# Antibody edits against the putative HNH nuclease YajD

The target is the putative HNH nuclease YajD from Escherichia coli O6:H1.

Target sequence: MAIIPKNYARLESGYREKALKIYPWVCGRCSREFVYSNLRELTVHHIDHDHTNNPEDGSNWELLCLYCHDHEHSKYTEADQYGTTVIAGEDAQKDVGEAKYNPFADLKAMMNKKK

Starting antibody Fv, with heavy chain (HC) and light chain (LC) each numbered sequentially: VH: EVQLVESGGGLVQPGGSLRLSCAASGFLVIIVWMNWVRQAPGKGLEWVGEIPDTARDGTTHYAESVKGRFTISRDDSKNSLYLQMNSLKTEDTAVYYCAREDFLVVGGLLAYAGLDPWGQGTTVTVSS VL: DIVMTQTPLSLSVTPGQPASISCKSSQSLLDFVGVDLLNWVLQKPGQSPQRLIYEASNRASGVPDRFSGSGSGTDFTLKISRVEAEDVGVYYCMQVYEDITFGQGTKLEIK

Predicted structure:
Amino acid sequence: MAIIPKNYARLESGYREKALKIYPWVCGRCSREFVYSNLRELTVHHIDHDHTNNPEDGSNWELLCLYCHDHEHSKYTEADQYGTTVIAGEDAQKDVGEAKYNPFADLKAMMNKKK
Amino acid sequence: EVQLVESGGGLVQPGGSLRLSCAASGFLVIIVWMNWVRQAPGKGLEWVGEIPDTARDGTTHYAESVKGRFTISRDDSKNSLYLQMNSLKTEDTAVYYCAREDFLVVGGLLAYAGLDPWGQGTTVTVSS
Amino acid sequence: DIVMTQTPLSLSVTPGQPASISCKSSQSLLDFVGVDLLNWVLQKPGQSPQRLIYEASNRASGVPDRFSGSGSGTDFTLKISRVEAEDVGVYYCMQVYEDITFGQGTKLEIK
């Protein structure tokens, strides 16, 4: 049984905070606008799908609403079924029935090997 | 300049209730993880609990010593964090601090940099 | 809960001399991304705690370079190369691997 380490949620929160300080609270695809009351529906997408790549200027982040992020995630997941691991992390909008989510498959991409 | 200011401390009898407030400036409490930490007189630091950012999957967690009696919440419109303390005991006497979980980007790597800032604290005394 | 054990609990140092504080955790603090989730925190007399070290060895902004952290896994050390009067206070190690826990604190005094 895979247990999602608390560090995943913390790391996800970290780059989301940074992105929300840089970019307008607007979905990068459909242009839907967000405010405090619905901000939880605005998510961070890593443009290159590498969650360990977090440039300070925010160039690898874009803000997407849940629907646009789910659509982009579905396209990536379809390609992933032909031979790559499912990306875990920032994508907090999916829950029931997401069989392709694997919290340990993304560990290397998220691991900081400084030590 | 990021700041946290706690308030609402005071004297209360055992079994009573008290609500502490933590007002934030320089950042939004709804997009970061926040913590309460307390310090009994003459003692060390003790974690009380945490509230994750507004991400859909986050849940509050509490130290075993306060679970079921304390509740952490926040108010987006006031950019404030709250600690509701019920069924207070004499051992809950302490200075209570709120603190923000901080993240830094160094060379394109994201680091969980612990708690910064901390508030100045508010004193709760539970005495018969 | 992860138990954090500090030694010594009290330390009296002549100004200009080094100081060393040990912190041991009841389990490894090395996370899945390869970093140690260990902080050092200083509480000066009458003040709120303040961050010194994060990820075991990284100095927080504004912390003088005479402070250094080392160690990995379960054994960690904070060193002050030359203690100054302003370093007086209580030093805590703090794990952030799971629900936060603190060491007992080490009170640093000037001889």

All structures and outcomes below are predictions from a structural model, plausible but untested by experiment.

1. LC Phe32, in CDR-L1, rests against target Leu107. Is the LC F32Y variant predicted to bind worse than the starting design?

Result: No, they are comparable, and the start remains the best design so far. The pose shifts, and Tyr32 meets target Ile3, Pro5 and Leu11. Contacts gained with target Arg40 may offset those lost with Lys6.

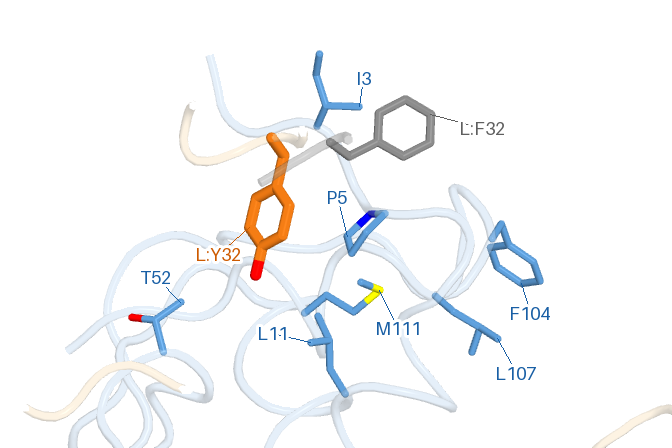
LC F32Y with target Ile3, Pro5, Leu11 and Leu107, showing the old side chain in gray, the new in orange and target residues in blue. Dashes in these pictures mark polar contacts in a single prediction; some don't hold up in repeat predictions, and the text doesn't count them.

2. HC Asp53, in CDR-H2, touches target Ser13 and hydrogen-bonds to it. What verdict would you give HC D53L for binding the target?

Result: Strongly unfavourable; predicted binding falls sharply, and the edit is dropped. The model cannot place this variant reliably. Leucine has neither charge nor hydrogen-bonding groups in its side chain, so it probably suits this polar spot poorly.

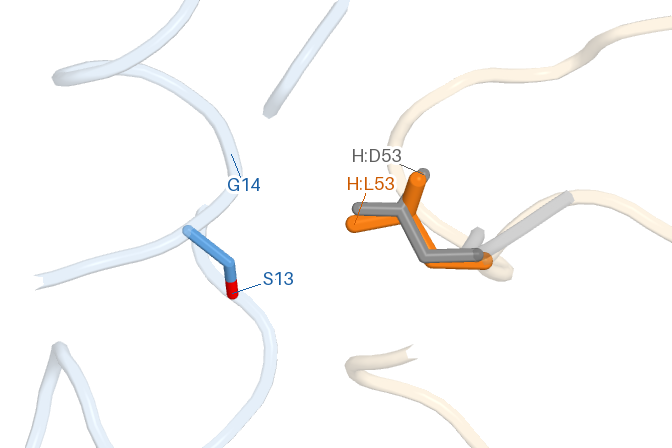
HC D53L with target Ser13 and Gly14, the old binder overlaid on the new pose.

3. HC Glu101, in CDR-H3, lies against target Arg10 and forms a salt bridge with it. What happens to binding if we go with HC E101Y?

Result: Predicted binding gets much weaker, so Glu101 stays. No dependable bound arrangement emerges. Losing the charge pair may contribute, but there are no reliable new contacts to explain so large a fall.

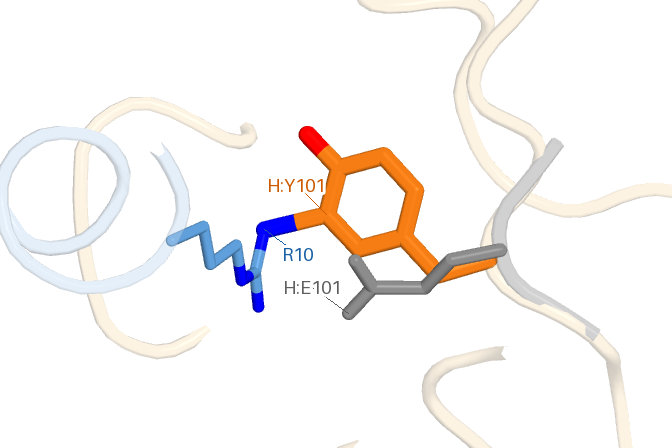
HC E101Y with target Arg10, the old binder overlaid on the new pose.

4. HC Leu109, in CDR-H3, contacts target Lys114. Is the HC L109R variant expected to bind worse than the best design so far?

Result: No, it is predicted to be far better, and the edit is carried forward. Arg109 only grazes target Thr52 and Asn54, which hardly explains the gain. The benefit may come from a shifted pose: HC Trp33, HC Leu110 and LC Leu37 gain packing against target Ser13, Lys18 and Asn7, respectively, although HC Asp53 loses its hydrogen bond to Ser13.

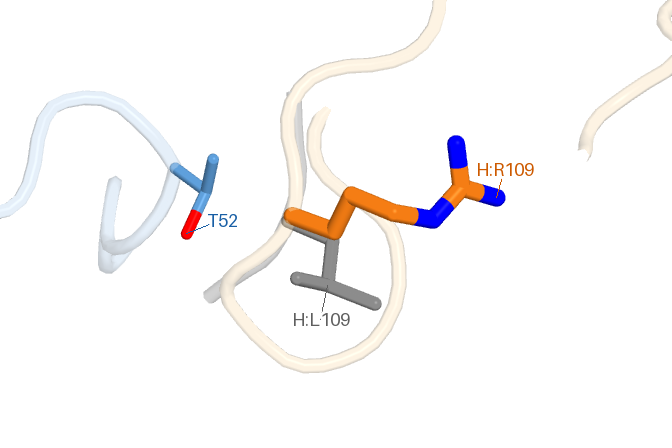
HC L109R with target Thr52, the old binder overlaid on the new pose.

5. HC Asp53 now makes only light contact with target Ser13 and Arg16. What verdict would you give HC D53N?

Result: Strongly unfavourable; modelled binding drops steeply, and Asp53 stays. Asn53 hydrogen-bonds to target Glu12, while HC Trp33 loses packing against target Lys6, Ala9 and Ser13. Since both leucine and the similarly sized asparagine fare badly, a negative charge near target Arg16 probably matters.

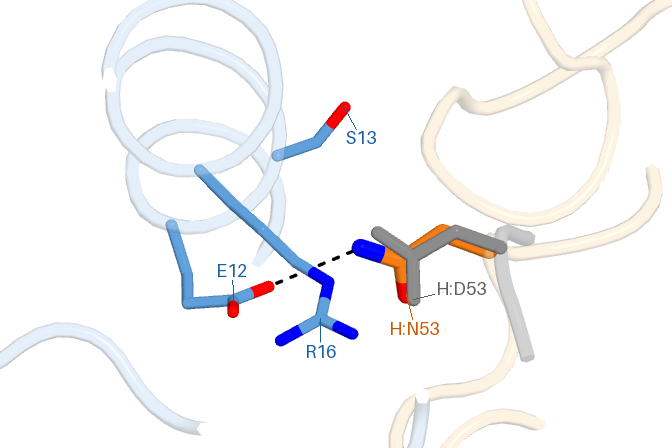
HC D53N with target Glu12, Ser13 and Arg16.

6. HC Val32, in CDR-H1, sits against target Glu17. What happens to binding with HC V32K?

Result: Predicted binding gets weaker, and the edit is dropped. Lys32 keeps the contact and adds a salt bridge to Glu17, but HC Ile30 loses its packing with target Tyr36, as does HC Trp33 with target Ser13. The longer side chain may disturb its neighbours more than the charge pair repays.

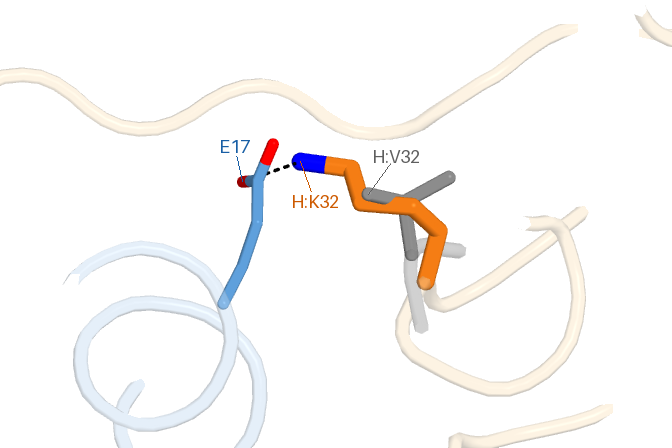
HC V32K with target Glu17.

7. LC Glu98, in CDR-L3, hydrogen-bonds through its backbone to target Arg10. Is the LC E98D variant predicted to bind worse than the best design so far?

Result: No, it is slightly better, and the edit joins HC L109R. Asp98 keeps the same backbone bond and negative charge with a shorter side chain. The contacts do not explain the small gain.

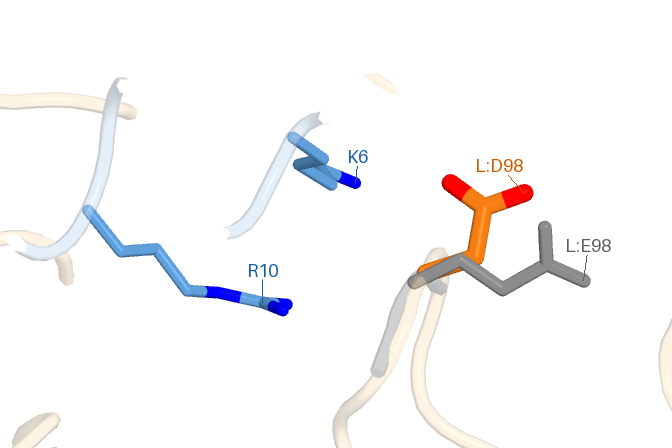
LC E98D with target Lys6 and Arg10.

8. HC Glu101 still has its packing and salt bridge with target Arg10. What verdict would you give HC E101W?

Result: Mildly unfavourable; computed binding slips slightly, so Glu101 stays. Trp101 lies against Arg10 without the salt bridge, and a bridge between HC Asp53 and target Arg16 is also lost. Both aromatic replacements suggest a preference for acid here, though why tryptophan costs so much less than tyrosine is unclear.

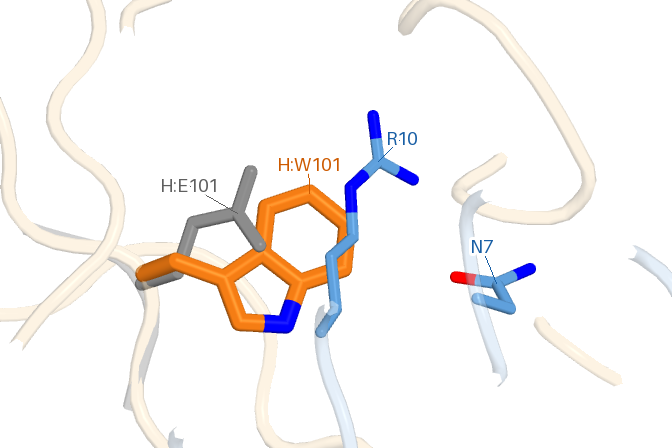
HC E101W with target Asn7 and Arg10, the old binder overlaid on the new pose.

9. HC Tyr112, in CDR-H3, leans on target Arg10 and hydrogen-bonds to it. What happens to binding if we choose HC Y112D?

Result: It is predicted to weaken, and Tyr112 stays. Asp112 scarcely reaches target Arg10 and Leu11, and HC Trp33 loses contact with target Lys6. A short acid apparently cannot replace the ring's broad surface, even beside a positive residue.

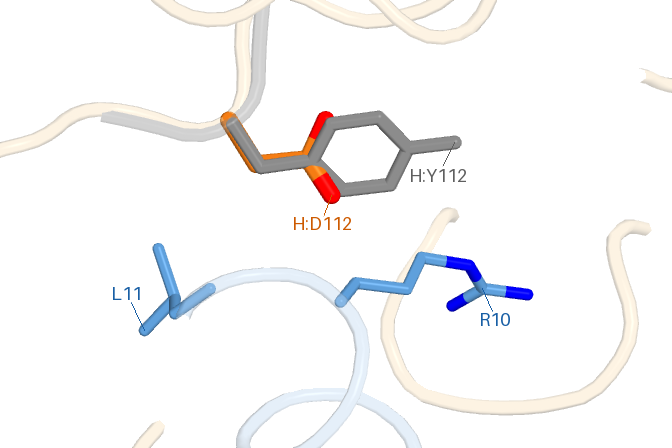
HC Y112D with target Arg10 and Leu11.

10. HC Thr54, in CDR-H2, just brushes target Arg16 and Arg40. Is the HC T54D variant expected to bind worse than the best design so far?

Result: No, it is predicted to be better, and the edit is kept alongside HC L109R and LC E98D. Asp54 forms a salt bridge with Arg16, rests against Arg40 and hydrogen-bonds to that residue's backbone. Nearby, HC Arg56 gains contacts with target Glu12 and Ser13 but also approaches the like-charged Arg16. The added acid probably complements this basic patch.

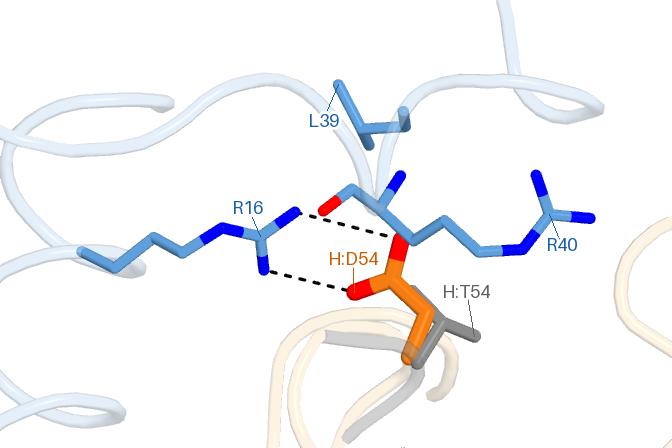
HC T54D with target Arg16, Leu39 and Arg40, the old binder overlaid on the new pose.

11. HC Tyr112 now touches target Arg10 without a hydrogen bond. What verdict would you give HC Y112F?

Result: Neutral; predicted binding is flat, and the edit is not kept. Phe112 also lies against Arg10. Together with the aspartate result, this suggests that the ring matters more than the hydroxyl.

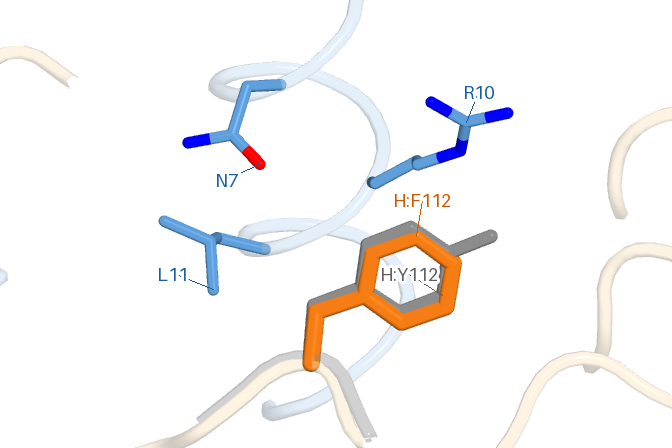
HC Y112F with target Asn7, Arg10 and Leu11.

12. HC Phe103, in CDR-H3, contacts target Arg10, Leu11 and Gly14, and its backbone hydrogen-bonds to Lys18. What happens to binding with HC F103Q?

Result: Very little; modelled binding is roughly unchanged, and Phe103 stays. Gln103 retains the Gly14 and Lys18 interactions and hydrogen-bonds to the backbone of Arg10. That polar bond may make up for the lost aromatic packing, though contacts also change elsewhere.

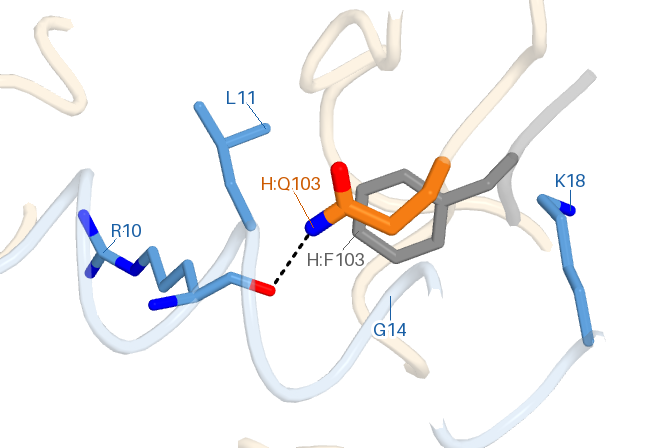
HC F103Q with target Arg10, Leu11, Gly14 and Lys18.

13. LC Asp99, in CDR-L3, forms a salt bridge with target Lys6. Is the LC D99E variant predicted to bind worse than the best design so far?

Result: No, they are comparable, and Asp99 stays. Glu99 makes the same bridge, probably because the flexible lysine can accommodate either length of acid.

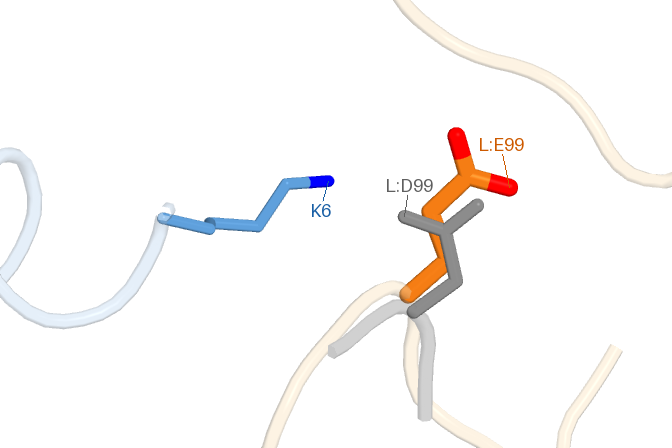
LC D99E with target Lys6.

14. HC Arg56, in CDR-H2, touches and forms a salt bridge with target Glu12, hydrogen-bonds to Ser13 and sits near the like-charged Arg16. What verdict would you give HC R56Y?

Result: Unfavourable; predicted binding goes down, and the edit is dropped. Tyr56 contacts target Ala9 instead, and HC Trp33 loses its hold on target Ser13. The arginine's polar interactions seem to outweigh any repulsion from Arg16.

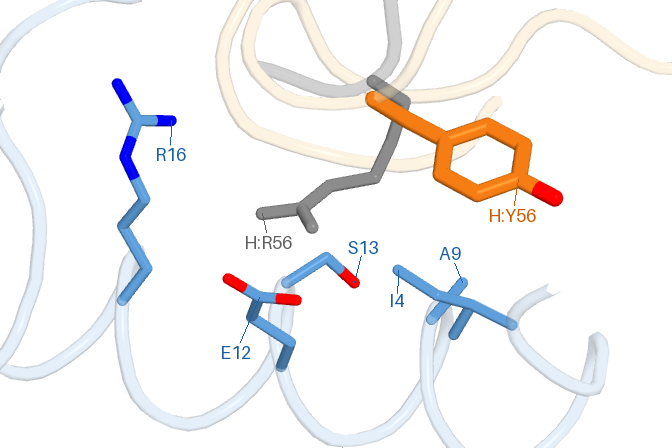
HC R56Y with target Ala9, Glu12, Ser13 and Arg16.

15. HC Trp33, in CDR-H1, spans target Lys6, Ala9, Arg10 and Ser13, and hydrogen-bonds to Ser13. What happens to binding if we go with HC W33E?

Result: Computed binding gets weaker, so Trp33 stays. Glu33 makes only glancing contact with Lys6 and Arg10, and HC Glu50 loses its salt bridge to Arg10. The large ring probably covers this helical surface in a way that a complementary charge cannot.

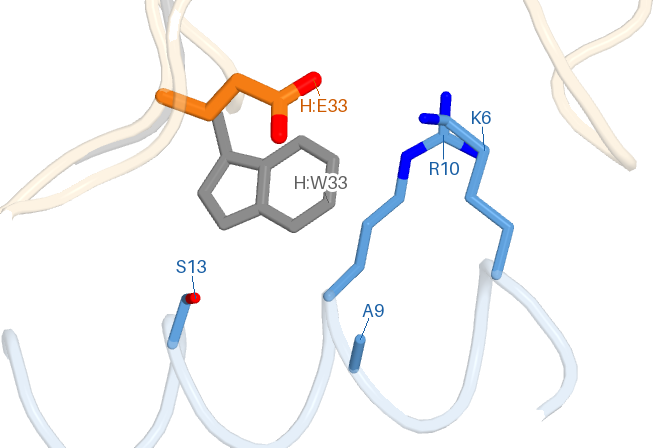
HC W33E with target Lys6, Ala9, Arg10 and Ser13.

The best design overall carries HC T54D/L109R and LC E98D. It is predicted to bind far better than the start, and its interface is modelled with confidence.

Final sequence: VH: EVQLVESGGGLVQPGGSLRLSCAASGFLVIIVWMNWVRQAPGKGLEWVGEIPDDARDGTTHYAESVKGRFTISRDDSKNSLYLQMNSLKTEDTAVYYCAREDFLVVGGRLAYAGLDPWGQGTTVTVSS VL: DIVMTQTPLSLSVTPGQPASISCKSSQSLLDFVGVDLLNWVLQKPGQSPQRLIYEASNRASGVPDRFSGSGSGTDFTLKISRVEAEDVGVYYCMQVYDDITFGQGTKLEIK

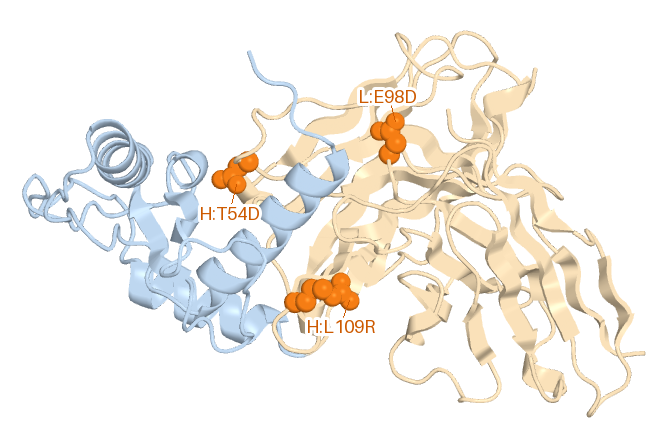
The whole final complex, with the target in pale blue, the binder in pale orange and the side chains that differ from the start as orange spheres.

The predictions favour a binder that meets the target's helical face from Lys6 to Leu20 with both acids and broad side chains. HC Glu50 and Glu101 pair with target Arg10, HC Glu50 and an acid at LC 99 with target Lys6, and HC Asp53 and Asp54 with target Arg16. HC Arg56 supplies the opposite charge for target Glu12. Arginine at HC 109 is strongly favoured over leucine, and aspartate at LC 98 slightly over glutamate, although their own contacts do not show why.

For packing, the predictions favour tryptophan at HC 33, an aromatic ring at HC 112 and valine over lysine at HC 32, while HC 103 accepts phenylalanine or glutamine. HC Leu28, Ile30, Ile31, Val105 and Leu110 add nonpolar contacts, but no step tests them. The changes to avoid are removing the charges at HC 53, 56 or 101, and trading the packing residues at HC 32, 33 or 112 for charged ones merely because an opposite charge lies nearby.